Q: The target is the FAS1 domain of fasciclin-like arabinogalactan protein 18 from Arabidopsis thaliana.

Target sequence: VKDFIHTLLHYGGYNEMADILVNLTSLATEMGRLVSEGYVLTVLAPNDEAMGKLTTDQLSEPGAPEQIMYYHIIPEYQTEESMYNSVRRFGKVKYETLRFPHKVGAKEADGSVKFGSGDRSAYLFDPDIYTDGRISVQGIDGVL

Starting minibinder: SEEEEVEEAIQIAVEQMPLAREARKTASPEDQEKYRIFMKLFKRIIRALRDGKINAETARSLIERLERELAQ

A model of the two together, with the target as the first chain:
Amino acid sequence: VKDFIHTLLHYGGYNEMADILVNLTSLATEMGRLVSEGYVLTVLAPNDEAMGKLTTDQLSEPGAPEQIMYYHIIPEYQTEESMYNSVRRFGKVKYETLRFPHKVGAKEADGSVKFGSGDRSAYLFDPDIYTDGRISVQGIDGVL
Amino acid sequence: SEEEEVEEAIQIAVEQMPLAREARKTASPEDQEKYRIFMKLFKRIIRALRDGKINAETARSLIERLERELAQ
């Protein structure tokens, strides 16, 4: 778990997301527990430009950072190749999130994978920042 | 019209994405990074066009430059 946060910090452009993950130690512990129990995870990490569009008030509300993060964690192991192949083959795919019962839709758009719709959409922008077979981190350019 | 030219420029950049993606699959590690960067640059041009931050003429110039570099 700490390995992908470290990688996110060194990748550049994901400092806001990394800071949230560091400060949400309960989430990091839960992710570690899930992986130790045999679960796999995909984190859709918004870049700093995307995080900058959130207001301080939105991030300061009780529970808001946790709820935002749960929308961005998919309990499946997905890479750029697997997600792109799925949206190309099936047109539109819905992924479960850790914010049950919310799902994140994905489709092919402009030659890339696009998550969500409308104002809460994001393209897969920096694929495969971290992949180790248990946790995958995929950089996106919006907050879901 | 400008709208038609914007959509045409977007389509040209979009058509480069599958080519780069496929080439990356069999490339050396050094060339894999090259294709990753080109895909990211094409994505930035597409986003700038859709956001109205550049016009179609500017985008086509950037796309043509990237196409020449990718062909080398």

A: Every structure and effect on binding here comes from a model's predictions, and nothing has been measured.

Q: What does I46L+R47K, in the binder's second helix, do?

A: Predicted affinity is lower, so the start remains the running best. Both mutations are conservative, but neither design has a reliable position on the target, so contacts cannot explain the drop.

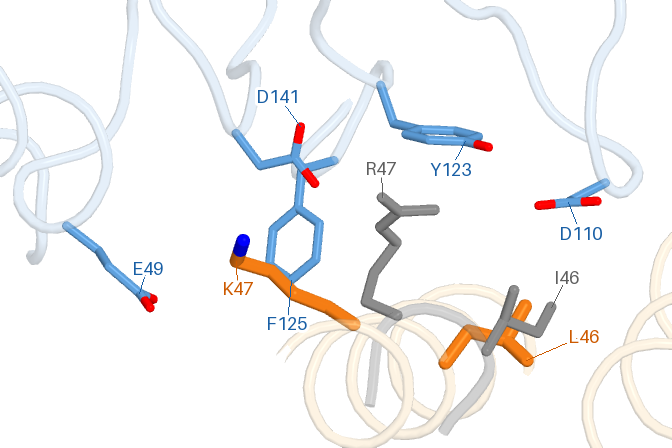
I46L+R47K near target D110, Y123, F125 and D141, with old side chains gray, new ones orange and target residues blue. In every panel, a dashed line is a polar contact in that particular model; only those that persist from model to model count as bonds in the text.

Q: And M17N, in the first helix?

A: This variant is predicted to bind more weakly. Asparagine is more polar and less suited to a helix than methionine, but with the binding mode still uncertain, the cause is open.

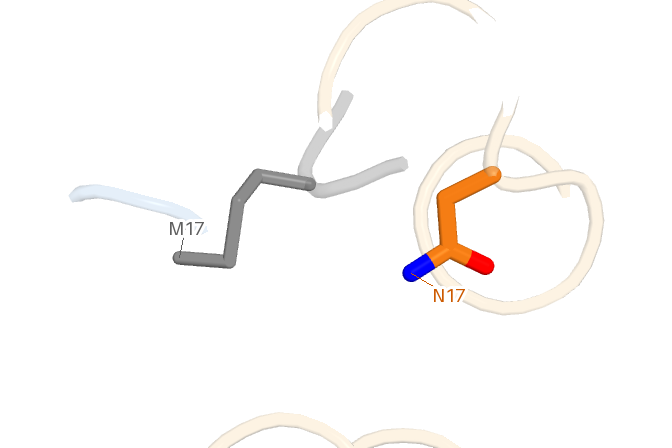
M17N, with the old binder laid onto the new pose and no target residue close enough to draw.

Q: What about P18R+R36K, one in each helix?

A: Predicted affinity increases, and this becomes the running best, now with a defined pose. Binder R18 has no lasting contact, and K36 only grazes target D128. Removing a proline may steady the first helix, though neither mutation is tested alone.

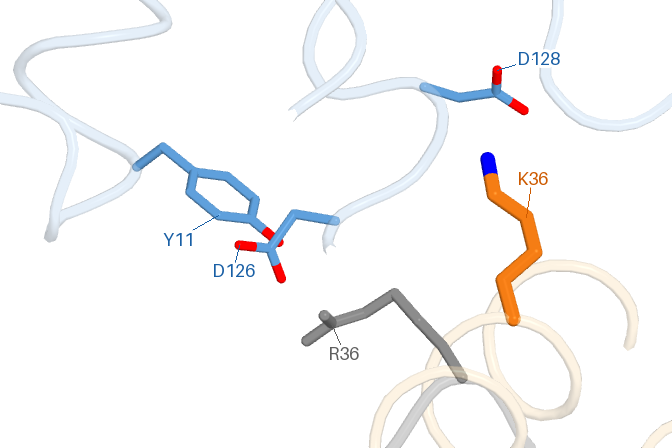
R36K with target Y11, D126 and D128.

Q: How does V14P+I46Q fare?

A: It is predicted to bind far worse. Binder V14, in the first helix, lay against target D110 and G111, and I46, in the second, against D110. The variant has no dependable pose. Proline could distort the helix and glutamine could weaken nonpolar packing, but their effects cannot be separated.

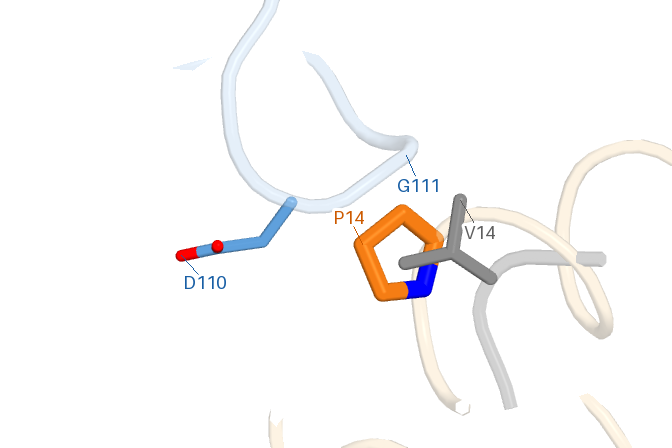
V14P with target D110 and G111.

Q: What happens with R47Y, in the second helix?

A: Predicted affinity decreases. The arginine rested on target Y123 and F125 and formed a salt bridge with D141. Tyrosine keeps the aromatic packing but loses the bridge, which suggests that the positive charge matters here.

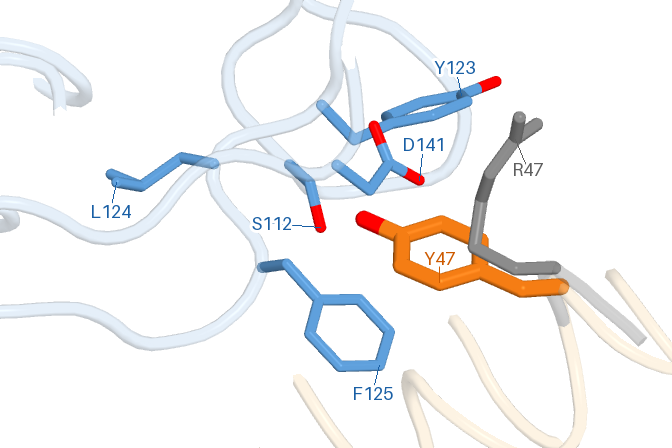
R47Y with target Y123, F125 and D141.

Q: And R21A+R44A+K53R?

A: The variant is predicted to bind worse. In the binder's first helix, R21 paired with target E80, packed on Y84 and hydrogen-bonded to the G111 backbone, all of which alanine gives up. Position 44, in the second helix, still touches target F125, while the loop residue at 53 loses its salt bridge to target E49. Either loss could contribute.

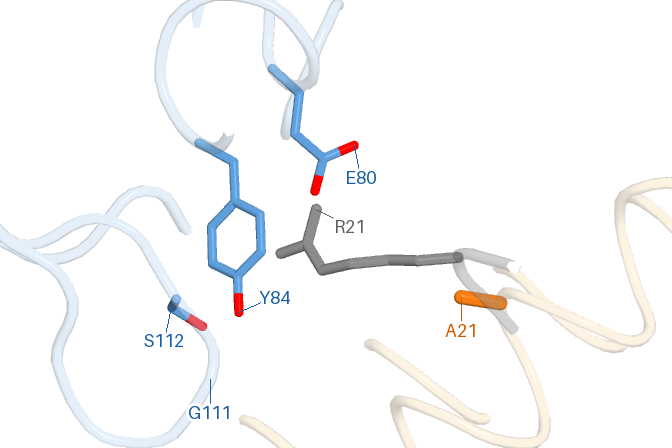
R21A with target E80, Y84 and G111.

Q: What does K40S do in the second helix?

A: Predicted affinity is much higher, making this the running best. The lysine hydrogen-bonded to target Y11 and lay against D126 and P127. Serine instead hydrogen-bonds to D126 and the F125 backbone. Elsewhere, binder I10 reaches target D110, K25 pairs with target E81, and K36 packs on target D128. A small side chain may let the helices settle more snugly against the target.

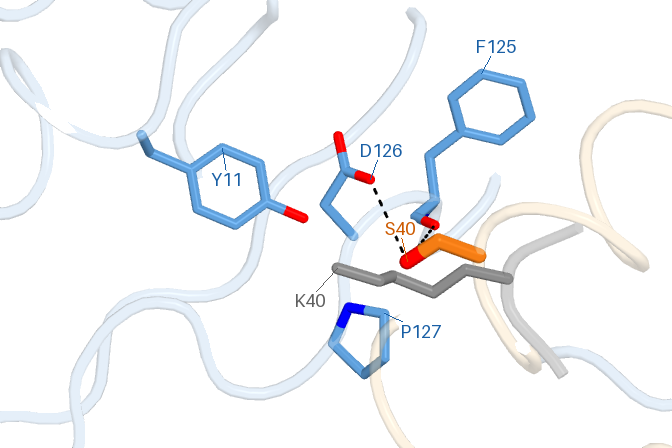
K40S with target Y11, F125, D126 and P127.

Q: How about V14A, in the first helix?

A: Predicted affinity is lower. Valine touched target D110 and G111, whereas alanine reaches only D110. Binder R18 gains a salt bridge to target E108, but binder R24 and K25 lose theirs to target D128 and E81. In this setting the exchange seems unfavorable.

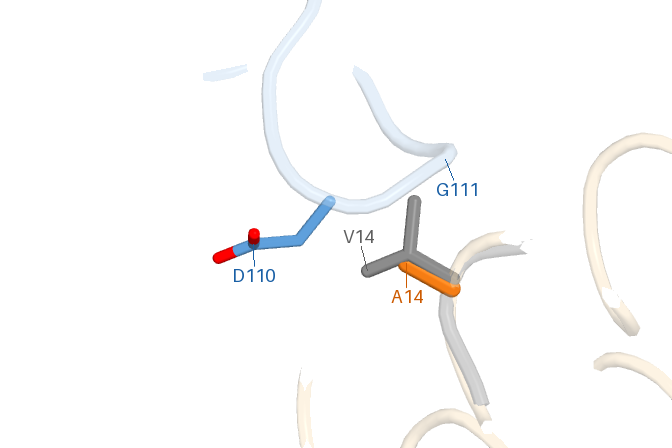
V14A with target D110 and G111, the old binder laid onto the new pose.

Q: What comes of Q16M+R24Y+M39F?

A: It is predicted to bind much more weakly. In the first helix, position 16 has no stable contact either way, and tyrosine at 24 merely brushes target D128, where arginine made a salt bridge. In the second, phenylalanine at 39 packs on target P127 instead of E80. Lost charge and added bulk are both plausible causes.

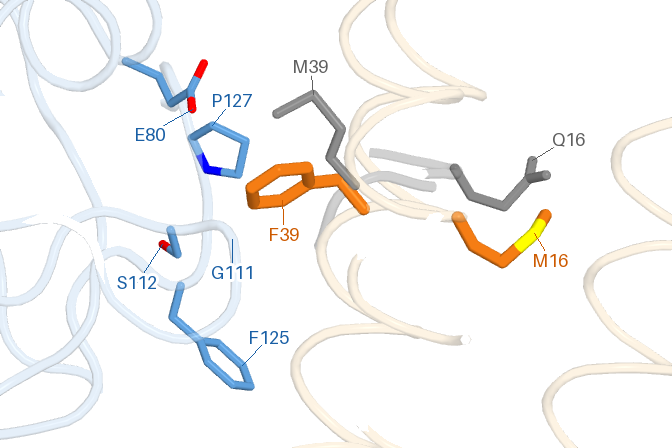
M39F and Q16M with target E80, F125 and P127.

Q: And R44Y, in the second helix?

A: Predicted affinity falls sharply. Both side chains pack on target F125, but only arginine forms a salt bridge with D126. Neighboring binder K43 also loses contacts with target S112 and L124. A neutral ring seems a poor match for this partly acidic loop.

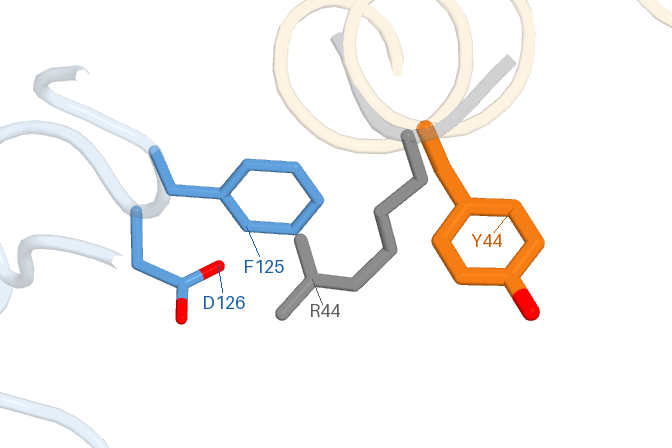
R44Y with target F125 and D126.

Q: What about R50G, further along that helix?

A: This variant is predicted to bind far worse. Glycine removes the salt bridge to target D110, and binder I10 also loses touch with that aspartate. Glycine's flexibility may loosen the helix as well.

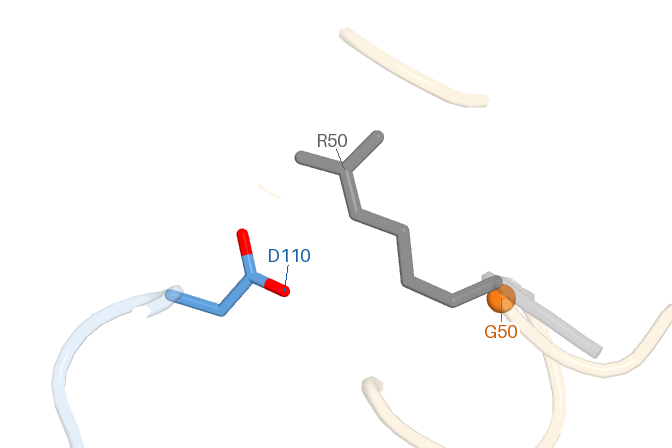
R50G with target D110.

Q: How does K36A+M39I+R47I, all in the second helix, turn out?

A: Predicted affinity is much lower. Alanine at 36 abandons the lysine's packing on target P127 and D128 and its hydrogen bond to the D128 backbone. Isoleucine at 39 scarcely reaches target E80, which methionine packed against. Isoleucine at 47 stays on target Y123 and F125 but loses the Y123 hydrogen bond and the D141 salt bridge. That echoes R47Y, although no single mutation can be blamed.

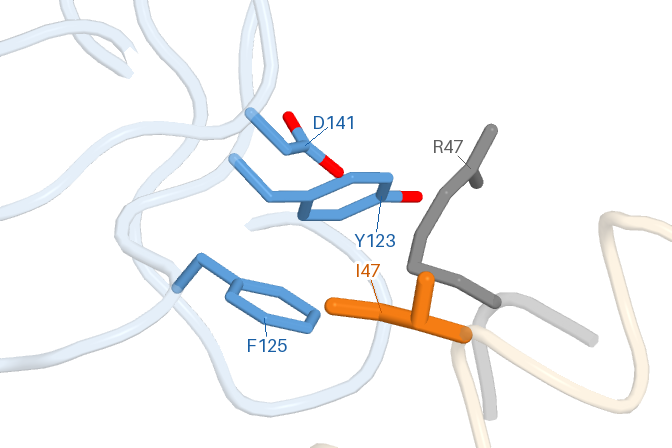
R47I with target Y123, F125 and D141.

Q: What does K43L do, in the middle of that helix?

A: Predicted affinity is about the same, and the running best stands. Lysine hydrogen-bonded to target S112 and the L124 backbone and packed on L124 and F125. Leucine lies against S112, Y123 and F125, so nonpolar packing apparently can stand in for those bonds.

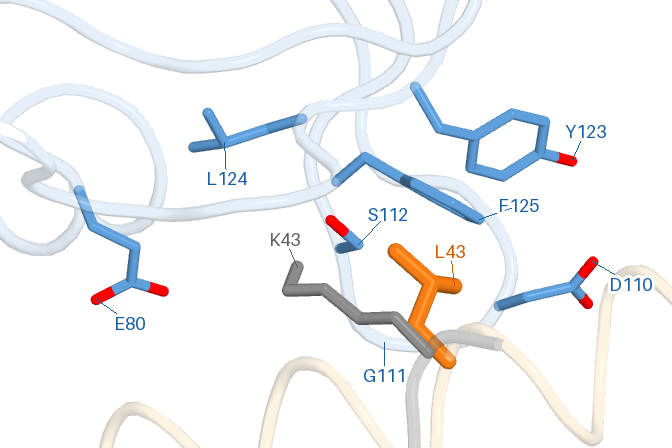
K43L with target S112, Y123, L124 and F125.

Q: And R21N, in the first helix?

A: It is predicted to bind far more weakly, and the pose becomes uncertain. Short, neutral asparagine is poorly placed to reproduce the arginine's reach across target E80, Y84 and the G111 backbone. Since this is the only mutation, R21 looks like an anchor.

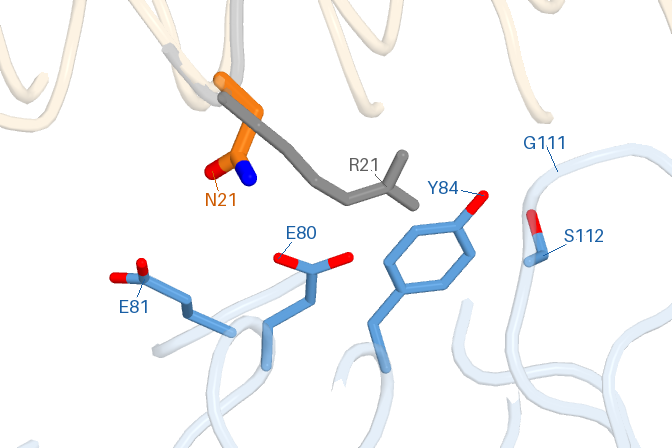
R21N with target E80, Y84 and G111, the variant laid onto the earlier design's pose.

Q: What about M39Y, in the second helix?

A: Predicted affinity decreases. Tyrosine keeps the methionine's packing on target E80, adds a hydrogen bond to it and touches P127. However, binder I10, M17 and K43 lose contacts with target D110, G111 and the L124 backbone, respectively. The ring may gain its contacts by nudging the rest of the interface out of place.

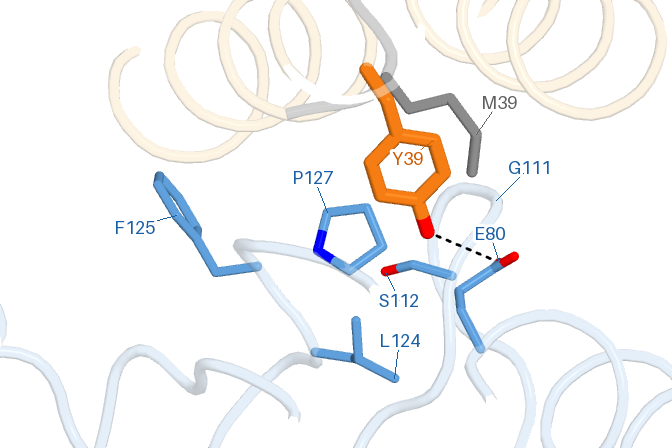
M39Y with target E80 and P127.

Q: How does K43V fare?

A: It is predicted to bind more tightly and becomes the running best. Of the lysine's partners on the target, S112, L124 and F125, valine keeps only F125. Binder M17 now packs on target S112, and binder R44 hydrogen-bonds to the target's F125 backbone, while binder S40 loses its hydrogen bonds. The contacts do not clearly explain the gain, though a compact nonpolar side chain may fit more easily than lysine or leucine.

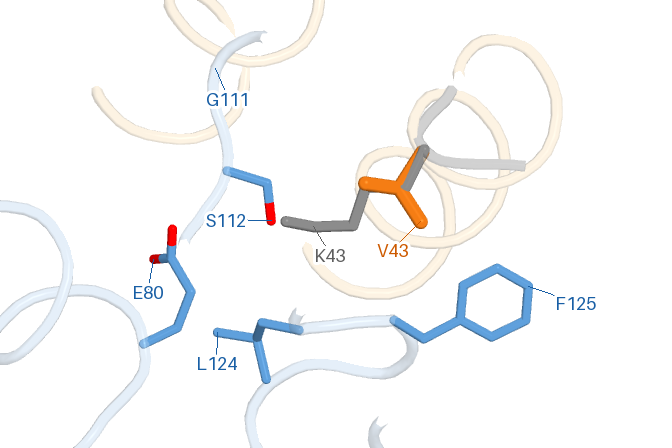
K43V with target S112, L124 and F125.

Q: And R21V+K36N, one in each helix?

A: Predicted affinity drops steeply, and no trustworthy pose remains. The variant removes the arginine that spanned target E80, Y84 and G111, along with the lysine that held target P127 and D128. The result agrees with R21N, but the share due to K36N is unknown.

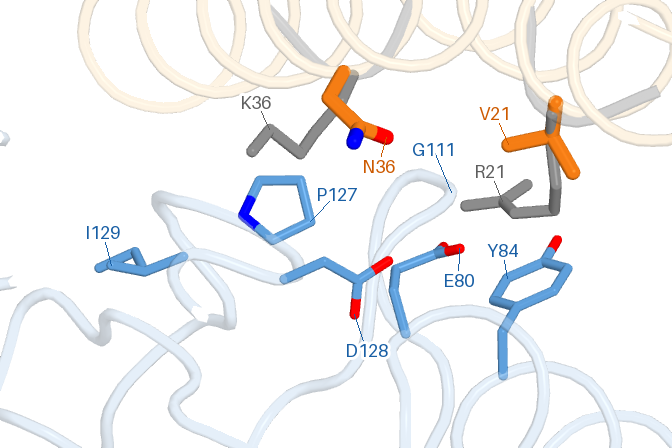
R21V+K36N with target E80, Y84, P127 and D128, the variant laid onto the earlier design's pose.

Q: What happens with V14A+M17V+K25R, all in the first helix?

A: The variant is predicted to bind better and takes over as the running best. Alanine at 14 keeps target D110 and lets go of G111, while position 17 shifts from target S112 onto G111. Arginine at 25 packs on target E81 and forms a salt bridge where lysine hardly touched. Binder R18 also pairs with target E108 and packs on G111. V14A alone lowered predicted affinity earlier, so its effect may depend on its neighbors, or the other mutations may outweigh it.

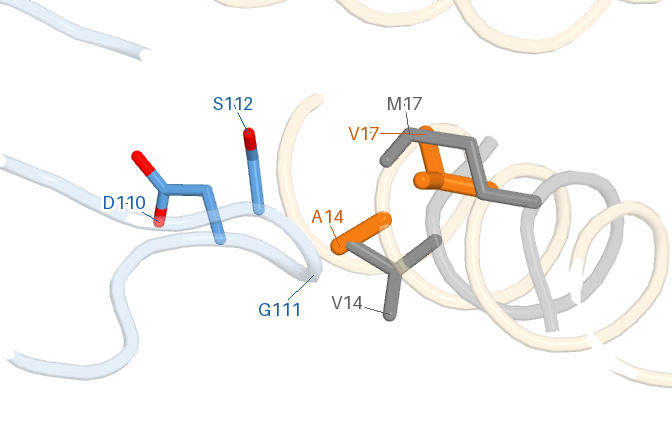
V14A and M17V with target D110, G111 and S112.

Q: What about R18L+R21P+M39I?

A: Predicted affinity is far lower, with no reliable pose. In the first helix, the arginines that paired with target E108 and E80 and contacted G111 are gone, and proline may bend the backbone. The second helix loses the methionine that lay on target E80. Losing binder R21 could be enough, but the mutations act together.

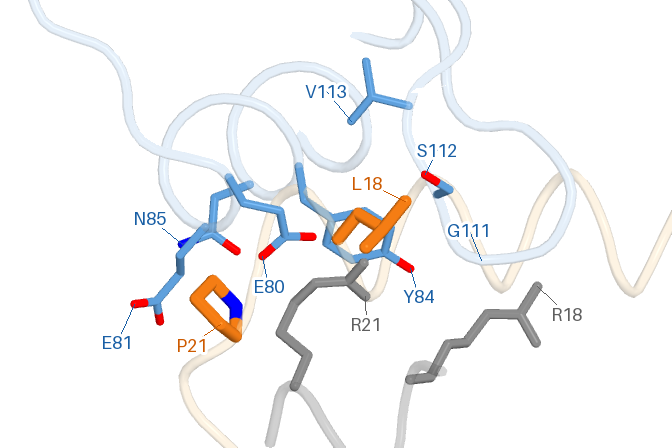
R21P and R18L with target E80, Y84 and G111, the variant laid onto the earlier design's pose.

Q: Which design is best overall?

A: The one carrying V14A+M17V+P18R+K25R+R36K+K40S+K43V. It is predicted to bind far more tightly than the start, and its interface is modelled with confidence.

Final sequence: SEEEEVEEAIQIAAEQVRLAREARRTASPEDQEKYKIFMSLFVRIIRALRDGKINAETARSLIERLERELAQ

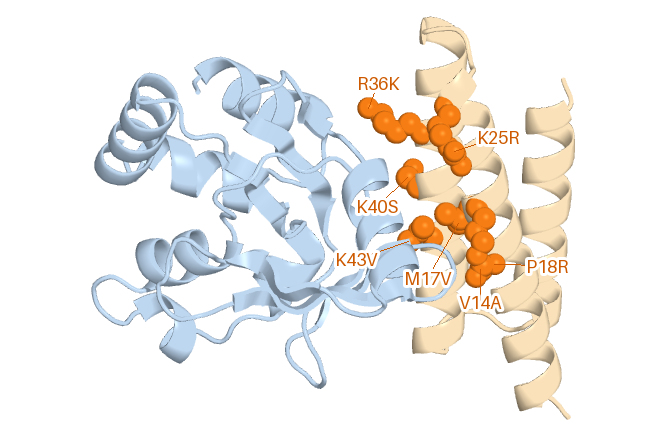
The whole final complex, with the target pale blue, the binder pale orange and side chains that differ from the start as orange spheres.

Q: What does this target want from a binder?

A: The predictions favor long, positively charged side chains facing its acidic residues. Single mutations support binder R21 at target E80, Y84 and G111, R44 at target F125 and D126, R47 at target Y123, F125 and D141, and R50 at target D110. Binder R18, R24, R25, K36 and K53 meet target E108, D128, E81, D128 and E49, respectively, though they were changed only in combinations.

Between these charges, the predictions favor small or moderately sized side chains. Binder I10, A14, V17 and I46 cover the target's D110 and G111 loop, binder V43 rests on target F125, and binder M39 lies against target E80. Serine does much better than lysine at binder position 40, perhaps through its size, since its hydrogen bonds do not persist.

The predictions argue against replacing the key arginines with neutral residues, even aromatic ones that keep the packing. They also disfavor a bulky ring at binder position 39 and, less certainly, proline or glycine within the binding helices.